Biochemist: The target is D,D-heptose 1,7-bisphosphate phosphatase from Desulfurellales.

Target sequence: MKAVFLDRDGTIIEDVNYLSRLKDIRLIDKAKEALEIFKENGFKIIVVSNQSGVGRGYFSSDFVKEANDIINRMVDGLIDGFYFCPHLPEDNCSCRKPKTGMVDAAIRDFNLSKEGSFVIGDKESDVELGINAGIEPVLILTGYGKKYKDSTKANLIFENIYEAAKWICQKGSME

Starting minibinder: QSPFQKLTKEEGELLPKVKVKFGGGEPLSKEDRAKVEKLMKKYGMKNAEELQAFIDRFLKEFSEDEIDNFSSSSFQVQ

A model of the two together, with the target as the first chain:
Amino acid sequence: MKAVFLDRDGTIIEDVNYLSRLKDIRLIDKAKEALEIFKENGFKIIVVSNQSGVGRGYFSSDFVKEANDIINRMVDGLIDGFYFCPHLPEDNCSCRKPKTGMVDAAIRDFNLSKEGSFVIGDKESDVELGINAGIEPVLILTGYGKKYKDSTKANLIFENIYEAAKWICQKGSME
Amino acid sequence: QSPFQKLTKEEGELLPKVKVKFGGGEPLSKEDRAKVEKLMKKYGMKNAEELQAFIDRFLKEFSEDEIDNFSSSSFQVQ
Repeated sequence: MKAVFLDRDGTIIEDVNYLSRLKDIRLIDKAKEALEIFKENGFKIIVVSNQSGVGRGYFSSDFVKEANDIINRMVDGLIDGFYFCPHLPEDNCSCRKPKTGMVDAAIRDFNLSKEGSFVIGDKESDVELGINAGIEPVLILTGYGKKYKDSTKANLIFENIYEAAKWICQKGSME
Repeated sequence: QSPFQKLTKEEGELLPKVKVKFGGGEPLSKEDRAKVEKLMKKYGMKNAEELQAFIDRFLKEFSEDEIDNFSSSSFQVQ
């Protein structure tokens, strides 16, 4: 089973920096349509996010779960799994991107293949996550992505998740 | 040329904390208020509007990941 591993903030929803109020949740334009394309083409859709606001005391893990539940309702339940890291860098955990712990857990939980899968995000830590996991990285230019466009290690760069989904799902049928 | 080159790690972490607290309608602690006042003096900011503009520019430039991994001397991203 192939998958897309997606960042949350700046990729699926607008990045408002340490999202801490449910009323601030807004889908990025055509994000739902992108998820529909992935689902129609046989991908598991896995969200992996760093949520250091939990470790900082800005909001609880329960808030993160509630926010993620609302996001999934906004996209008609198309997201198969959510993983988040609540830690600060000094906690030296195994799950904080670009470490692979969340991806590794999703691969076990859903019996996923790295072959034919992609890591998609708007930050270079998402690109590094893909490299570290041995999964094709994709940079998108929503959120903070434009900052990394000229320096990224990703070979695949798209304006947004919708353009990434169109490209991946046309090319994926040939492999 | 970053206007944020002189920020310490503590100062860089303070800015999103201020945003979160104001967004939630919560007052800053006495300690955090003192740190904000010191930072405003360091950068010549005279009022809340200038502070807000400074925070907005900072968060436009630096992601949560970069703020979390900030070095004590300056933001440096490879």

Structural biologist: All the structures and binding outcomes here are computed predictions, not experimental measurements.

Biochemist: What is your best estimate for the binder edit Asp68→Thr: does it strengthen, weaken or preserve binding?

Structural biologist: It weakens it greatly, by this estimate. Asp68 forms salt bridges with target Arg56 and Arg96, hydrogen-bonds to Tyr18 and Ser52, and rests against Pro89 and Arg96. With threonine, the binder cannot be placed reliably. A neutral, branched side chain probably cannot replace a carboxylate between arginines, and Asp68 stays.

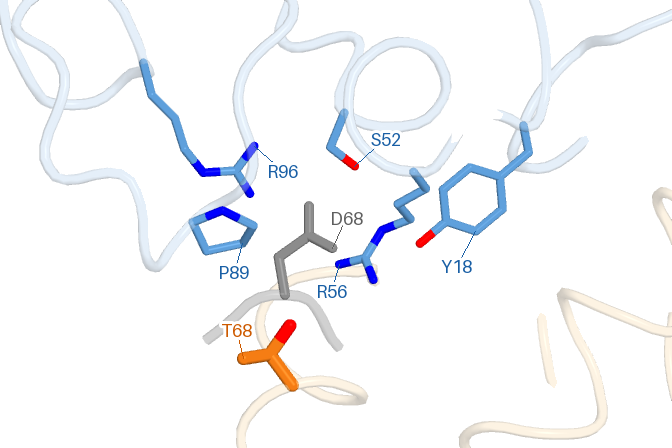
Asp68→Thr, with the old side chain gray, the new one orange, and target Tyr18, Ser52, Arg56, Pro89 and Arg96 blue. Each close-up shows one of several predicted models, with close polar atoms joined by dashes; some don't hold up in repeat predictions, and the text doesn't count them.

Biochemist: Hypothetically, would Gly23→Thr make binding worse or better?

Structural biologist: Better, as predicted. The backbone hydrogen bond to target Arg21 persists, and threonine also leans against that residue. The gain plausibly comes from adding contact surface where glycine has no side chain. Thr23 enters the parent sequence, on which the next step builds.

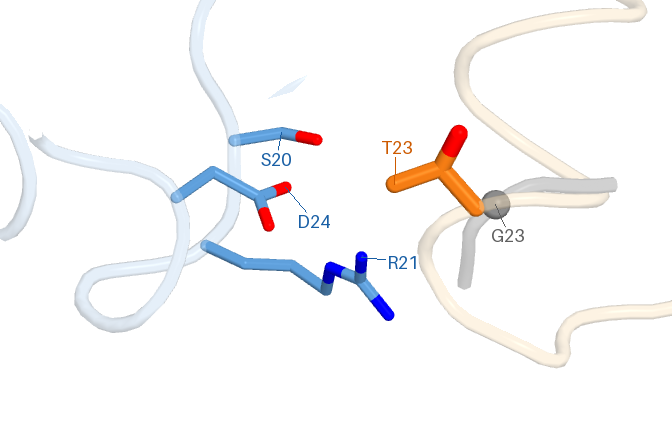
Gly23→Thr, with target Ser20, Arg21 and Asp24.

Biochemist: Choose one label for Gly24→Gln: beneficial, detrimental or neutral.

Structural biologist: Beneficial, in the model. Gly24 has no consistent contact, whereas glutamine lies against target Ser20 and hydrogen-bonds to the backbone of Tyr58. Its length and amide tip seem suited to reaching that backbone. The parent sequence takes up Gln24.

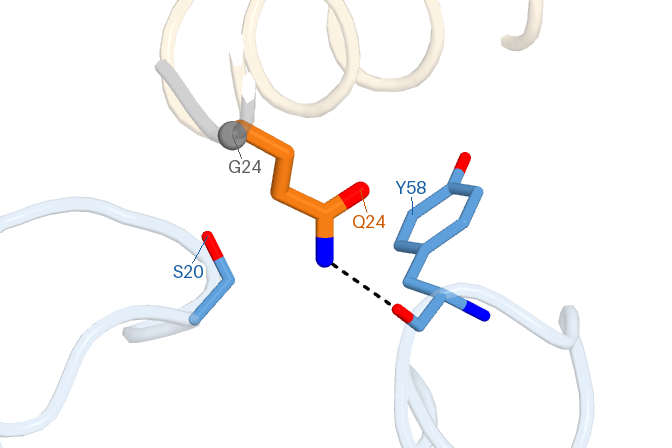
Gly24→Gln, with target Ser20 and Tyr58.

Biochemist: Do you expect Asp65→Glu to strengthen, weaken or preserve binding?

Structural biologist: To preserve it, by this estimate. The longer acid keeps the hydrogen bond to target Ser125 and gives up the Arg96 salt bridge, while adding a hydrogen bond to Asn50 and contact with Lys123. These changes may offset each other. The parent sequence keeps Asp65.

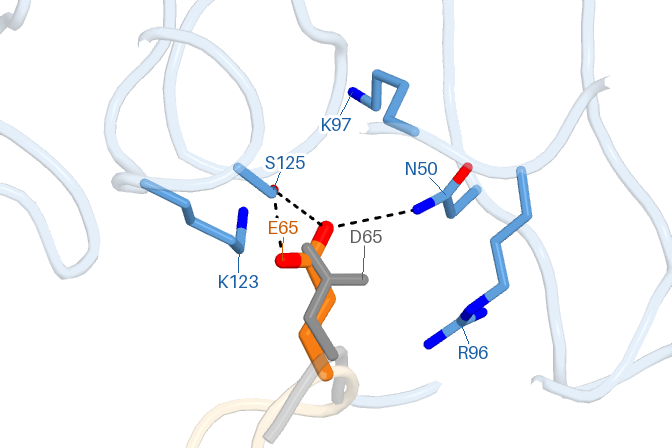
Asp65→Glu, with target Asn50, Arg96, Lys97, Lys123 and Ser125.

Biochemist: Would Val20→Pro make this a worse binder or a better one?

Structural biologist: Far worse, according to the prediction. Valine nestles against target Tyr18 and Tyr58, while proline holds no lasting contact. Binder Lys19 also loses its hydrogen bonds to the backbone of target Val16 and Asn17, and binder Thr23 no longer leans on Arg21. Proline lacks a backbone amide hydrogen and probably distorts the first helix, displacing its neighbors. Val20 stays.

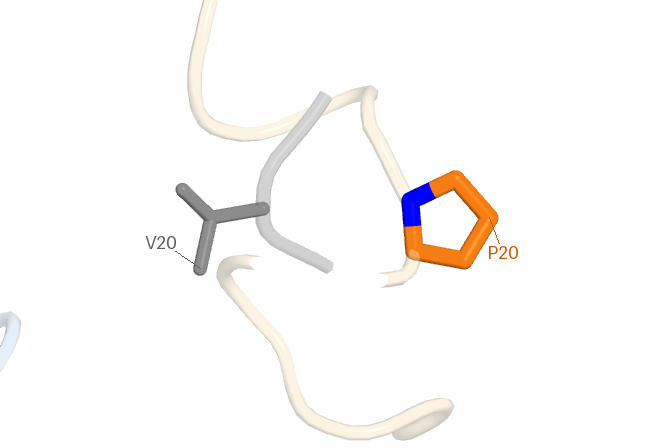
Val20→Pro, with the old binder laid onto the new pose.

Biochemist: Is Lys60→His beneficial, detrimental or neutral?

Structural biologist: Neutral, as modelled. Either residue only grazes target Tyr144, so there seems to be little to gain or lose by the swap. Lys60 remains.

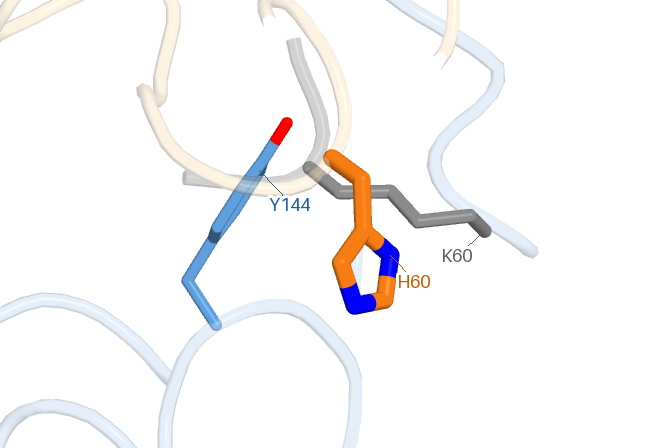
Lys60→His, with target Tyr144.

Biochemist: By your estimate, does Lys17→Leu strengthen, weaken or preserve binding?

Structural biologist: It is predicted to preserve it. Both side chains lie against target Tyr58, which suggests that the contact relies on lysine's hydrocarbon stretch more than its charge. The edit is not carried forward.

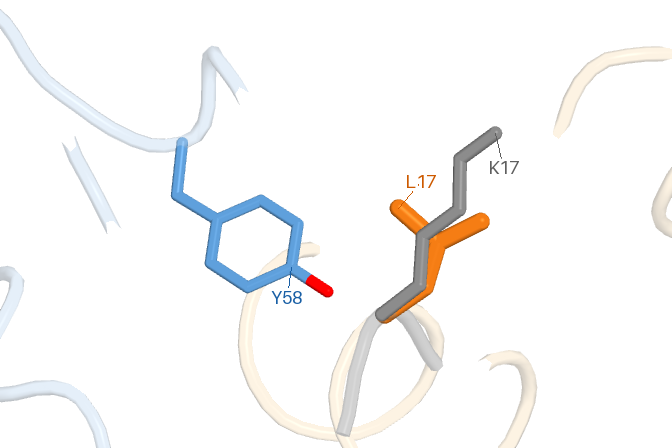
Lys17→Leu, with target Tyr58.

Biochemist: Hypothetically, is binding worse or better with Asp65→Gln?

Structural biologist: Worse, in the prediction. Glutamine retains the hydrogen bond to target Ser125 but cannot form the Arg96 salt bridge. Elsewhere, binder Phe62 loses its backbone hydrogen bond to target Tyr144, though binder Glu13 gains packing against Arg56. Since the similarly sized glutamate is tolerated without that bridge, I infer that negative charge matters more here than the particular pairing. Asp65 stays.

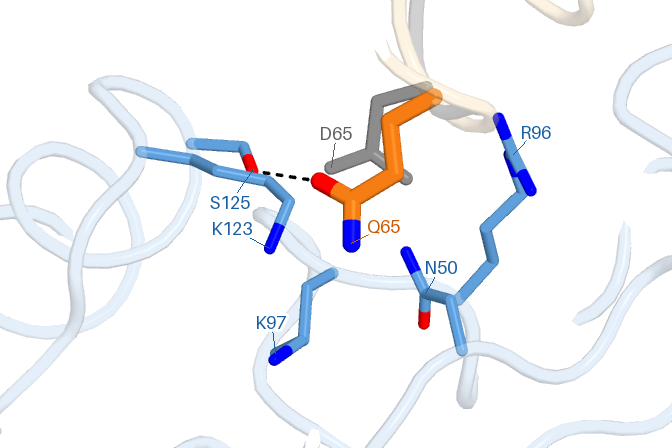
Asp65→Gln, with target Asn50, Arg96, Lys97, Lys123 and Ser125.

Biochemist: Which label fits Ser63→Gln: beneficial, detrimental or neutral?

Structural biologist: Detrimental, as computed. Glutamine still sits against target Lys123 and Tyr144 and adds a hydrogen bond to Tyr148, but the backbone bond from binder Phe62 to Tyr144 disappears. The larger side chain may shift the binder's loop, costing more than the new bond returns. Ser63 is retained.

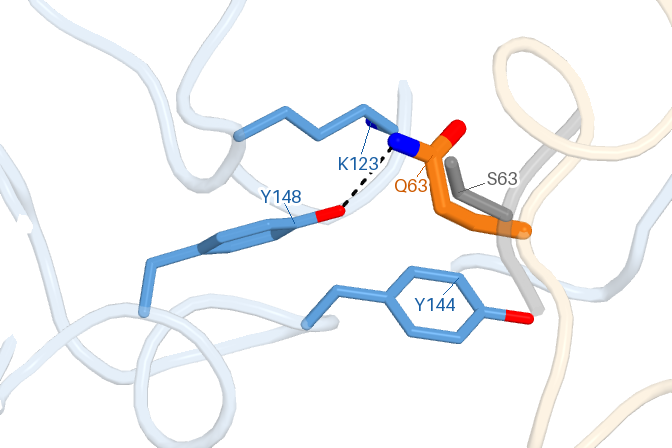
Ser63→Gln, with target Lys123, Tyr144 and Tyr148.

Biochemist: Would you estimate that Ile67→Lys strengthens, weakens or preserves binding?

Structural biologist: Weakens it sharply, by this estimate. Isoleucine only brushes target Tyr18 and Arg56. Lysine contacts Tyr18 and hydrogen-bonds to target Asn17 and Tyr144, and binder Ser63 gains a bond to Tyr148. However, binder Glu64 loses its hydrogen bond to the Tyr18 backbone. That loss, or the cost of partly burying a charge, might outweigh the additions, but the contacts alone don't explain so large a drop. Ile67 stays.

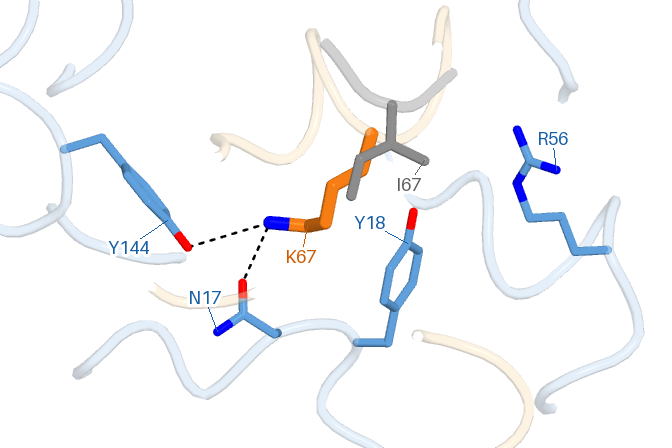
Ile67→Lys, with target Asn17, Tyr18, Arg56 and Tyr144.

Biochemist: Would the binder fare worse or better with Asn69→Glu?

Structural biologist: Neither, in the model. Asparagine skims target Pro89 and Arg96, and glutamate finds no stable partner. An arginine in the neighborhood is apparently not enough to make an extra acid useful. The parent sequence is unchanged.

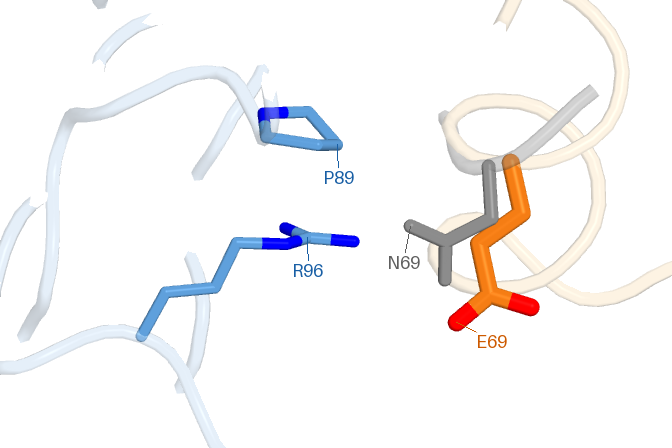
Asn69→Glu, with target Pro89 and Arg96.

Biochemist: Pick a label for Lys60→Arg: beneficial, detrimental or neutral.

Structural biologist: Neutral is the prediction. Arginine keeps the positive charge and, like lysine, has only marginal contact with target Tyr144. This step leaves Lys60 in place.

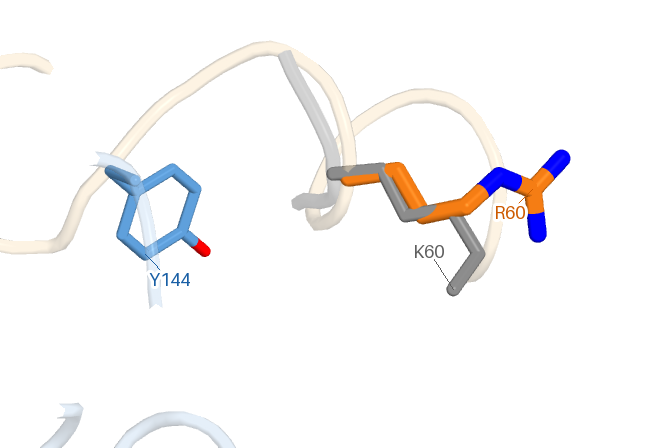
Lys60→Arg, with target Tyr144.

Biochemist: What is your estimate for Ser71→Ile: stronger, weaker or preserved binding?

Structural biologist: Stronger, by this estimate. Serine has no persistent contact, and isoleucine just reaches target Arg56. Binder Pro16 gains contact with target Tyr58, while binder Asp68 loses its packing against Arg96 but keeps the salt bridge. With so little direct contact, the benefit may be indirect, perhaps a small change in how the binder sits. Ile71 joins the parent sequence.

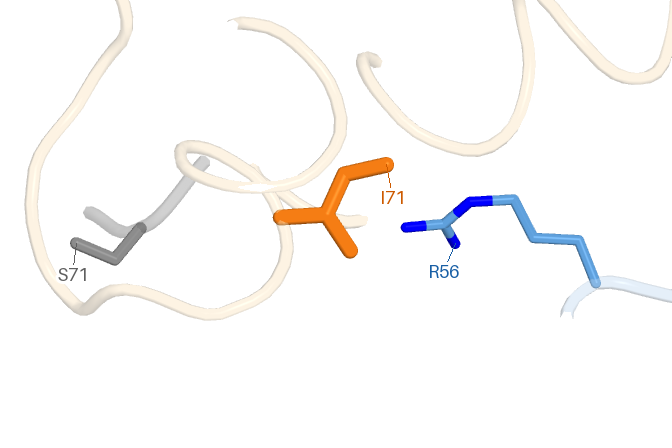
Ser71→Ile, with target Arg56 and the old binder laid onto the new pose.

Biochemist: Hypothetically, would Phe62→Tyr worsen binding or improve it?

Structural biologist: Neither, as predicted. The hydrogen bond to target Tyr144 comes from this residue's backbone and survives the added hydroxyl. Binder Val20 loses contact with target Tyr18, at no evident cost. Phe62 remains.

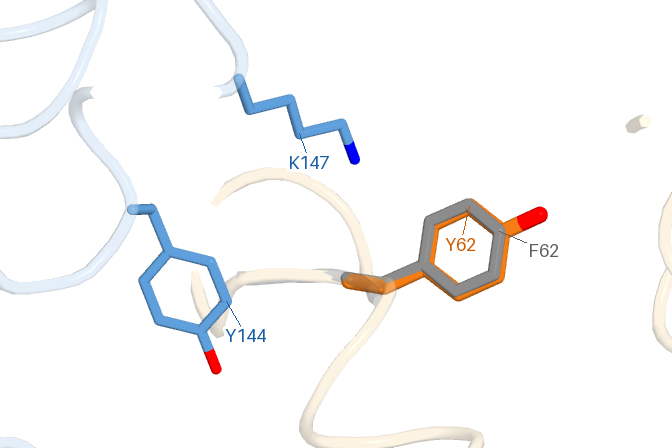
Phe62→Tyr, with target Tyr144 and Lys147.

Biochemist: Would you call Ile71→Thr beneficial, detrimental or neutral?

Structural biologist: Detrimental, in the model. The light touch on target Arg56 goes, binder Pro16 parts from Tyr58, and binder Asp68 settles against Arg96 again. Threonine is branched like isoleucine but smaller and polar, so size or hydrophobicity seems to count for more than branching. Ile71 stays.

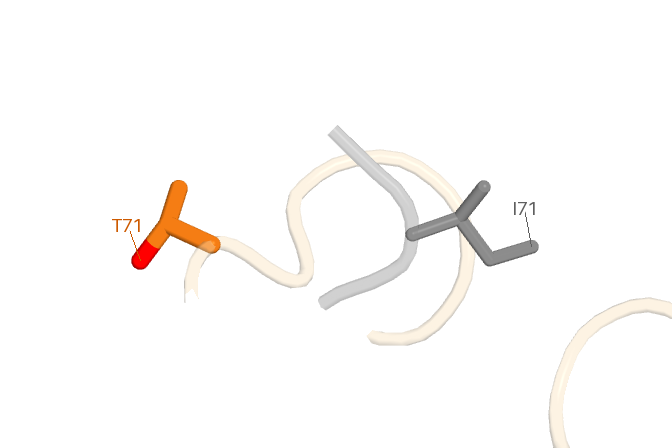
Ile71→Thr, with the old binder laid onto the new pose.

Biochemist: With Ile71 in the parent sequence, does Lys60→His strengthen, weaken or preserve binding?

Structural biologist: Preserves it, by this estimate. Both residues again sit at the fringe of target Tyr144. The contact between binder Val20 and target Tyr18 drops out without an apparent penalty. The edit is not kept.

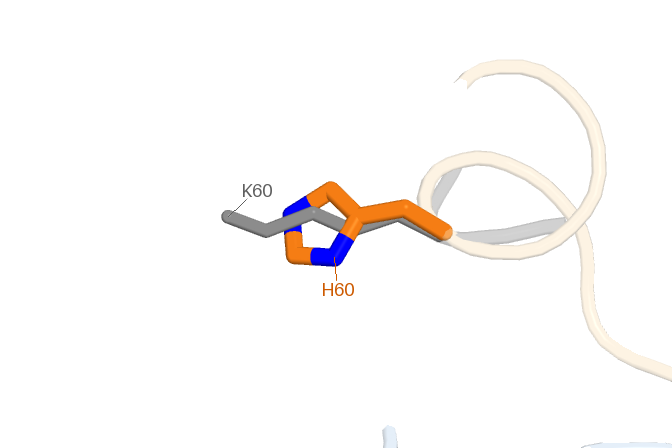
Lys60→His in close-up.

Biochemist: Would Lys17→Arg leave binding worse or better?

Structural biologist: Neither better nor worse, as computed. Arginine rests on target Tyr58 just as lysine and leucine do, consistent with a contact that accepts several sizeable side chains. Lys17 remains.

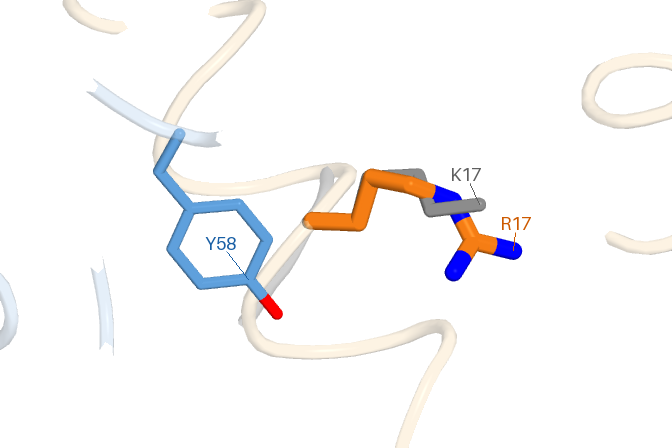
Lys17→Arg, with target Tyr58.

Biochemist: Choose a label for Ile71→Asp: beneficial, detrimental or neutral.

Structural biologist: Detrimental, by prediction. Despite its charge, aspartate doesn't pair with target Arg56, which isoleucine brushes. Binder Asp68 gains a hydrogen bond to target Tyr18 and packing against Arg96, but binder Pro16 loses Tyr58. Serine, threonine and aspartate all trail isoleucine, suggesting a preference for a larger, nonpolar residue. Ile71 is retained.

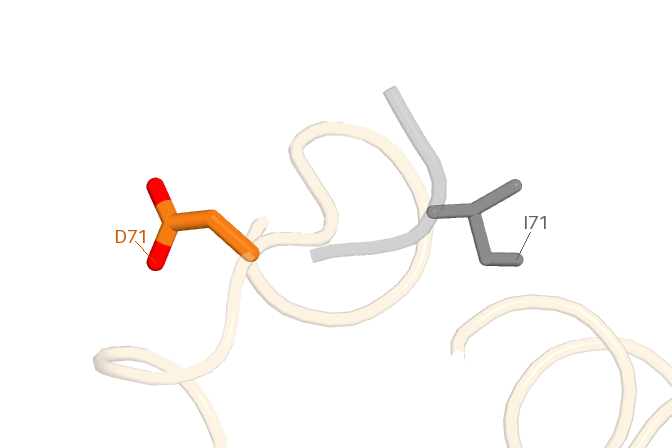
Ile71→Asp, with the old binder laid onto the new pose.

Biochemist: Which design comes out best overall?

Structural biologist: The one carrying Gly23→Thr + Gly24→Gln + Ser71→Ile. It is predicted to bind far better than the starting design, and its interface is modelled with confidence.

Final sequence: QSPFQKLTKEEGELLPKVKVKFTQGEPLSKEDRAKVEKLMKKYGMKNAEELQAFIDRFLKEFSEDEIDNFISSSFQVQ

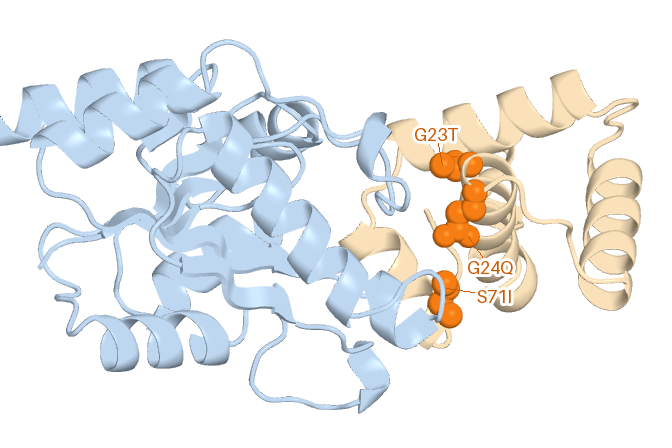
The whole final complex, with the target pale blue, the binder pale orange, and the side chains that differ from the start as orange spheres.

Biochemist: What does this target want from a binder?

Structural biologist: The predictions favor acids on the binder's fourth helix, facing the target's basic and polar residues. Asp68 pairs with target Arg56 and Arg96, and position 65 accepts aspartate or glutamate beside target Ser125. Binder Glu66 also pairs with Lys147, though no step tests it.

On the first helix, they favor Val20 against target Tyr18 and Tyr58, Thr23 against Arg21, and Gln24 reaching Ser20 and the Tyr58 backbone. In the binder's loop, a small Ser63 seems to let the Phe62 backbone bond to target Tyr144. Nonpolar isoleucine is preferred at binder positions 67 and 71, although it makes little direct contact. Binder positions 17, 60, 62 and 69 tolerate the replacements tried without gaining from them.

The predictions argue against neutralizing the binder's acids at 65 or 68, and against proline at 20, glutamine at 63, lysine at 67 or a small polar residue at 71. They favor new contacts that leave the existing backbone hydrogen bonds intact, since an edit can add bonds to this target and still lower the expected affinity.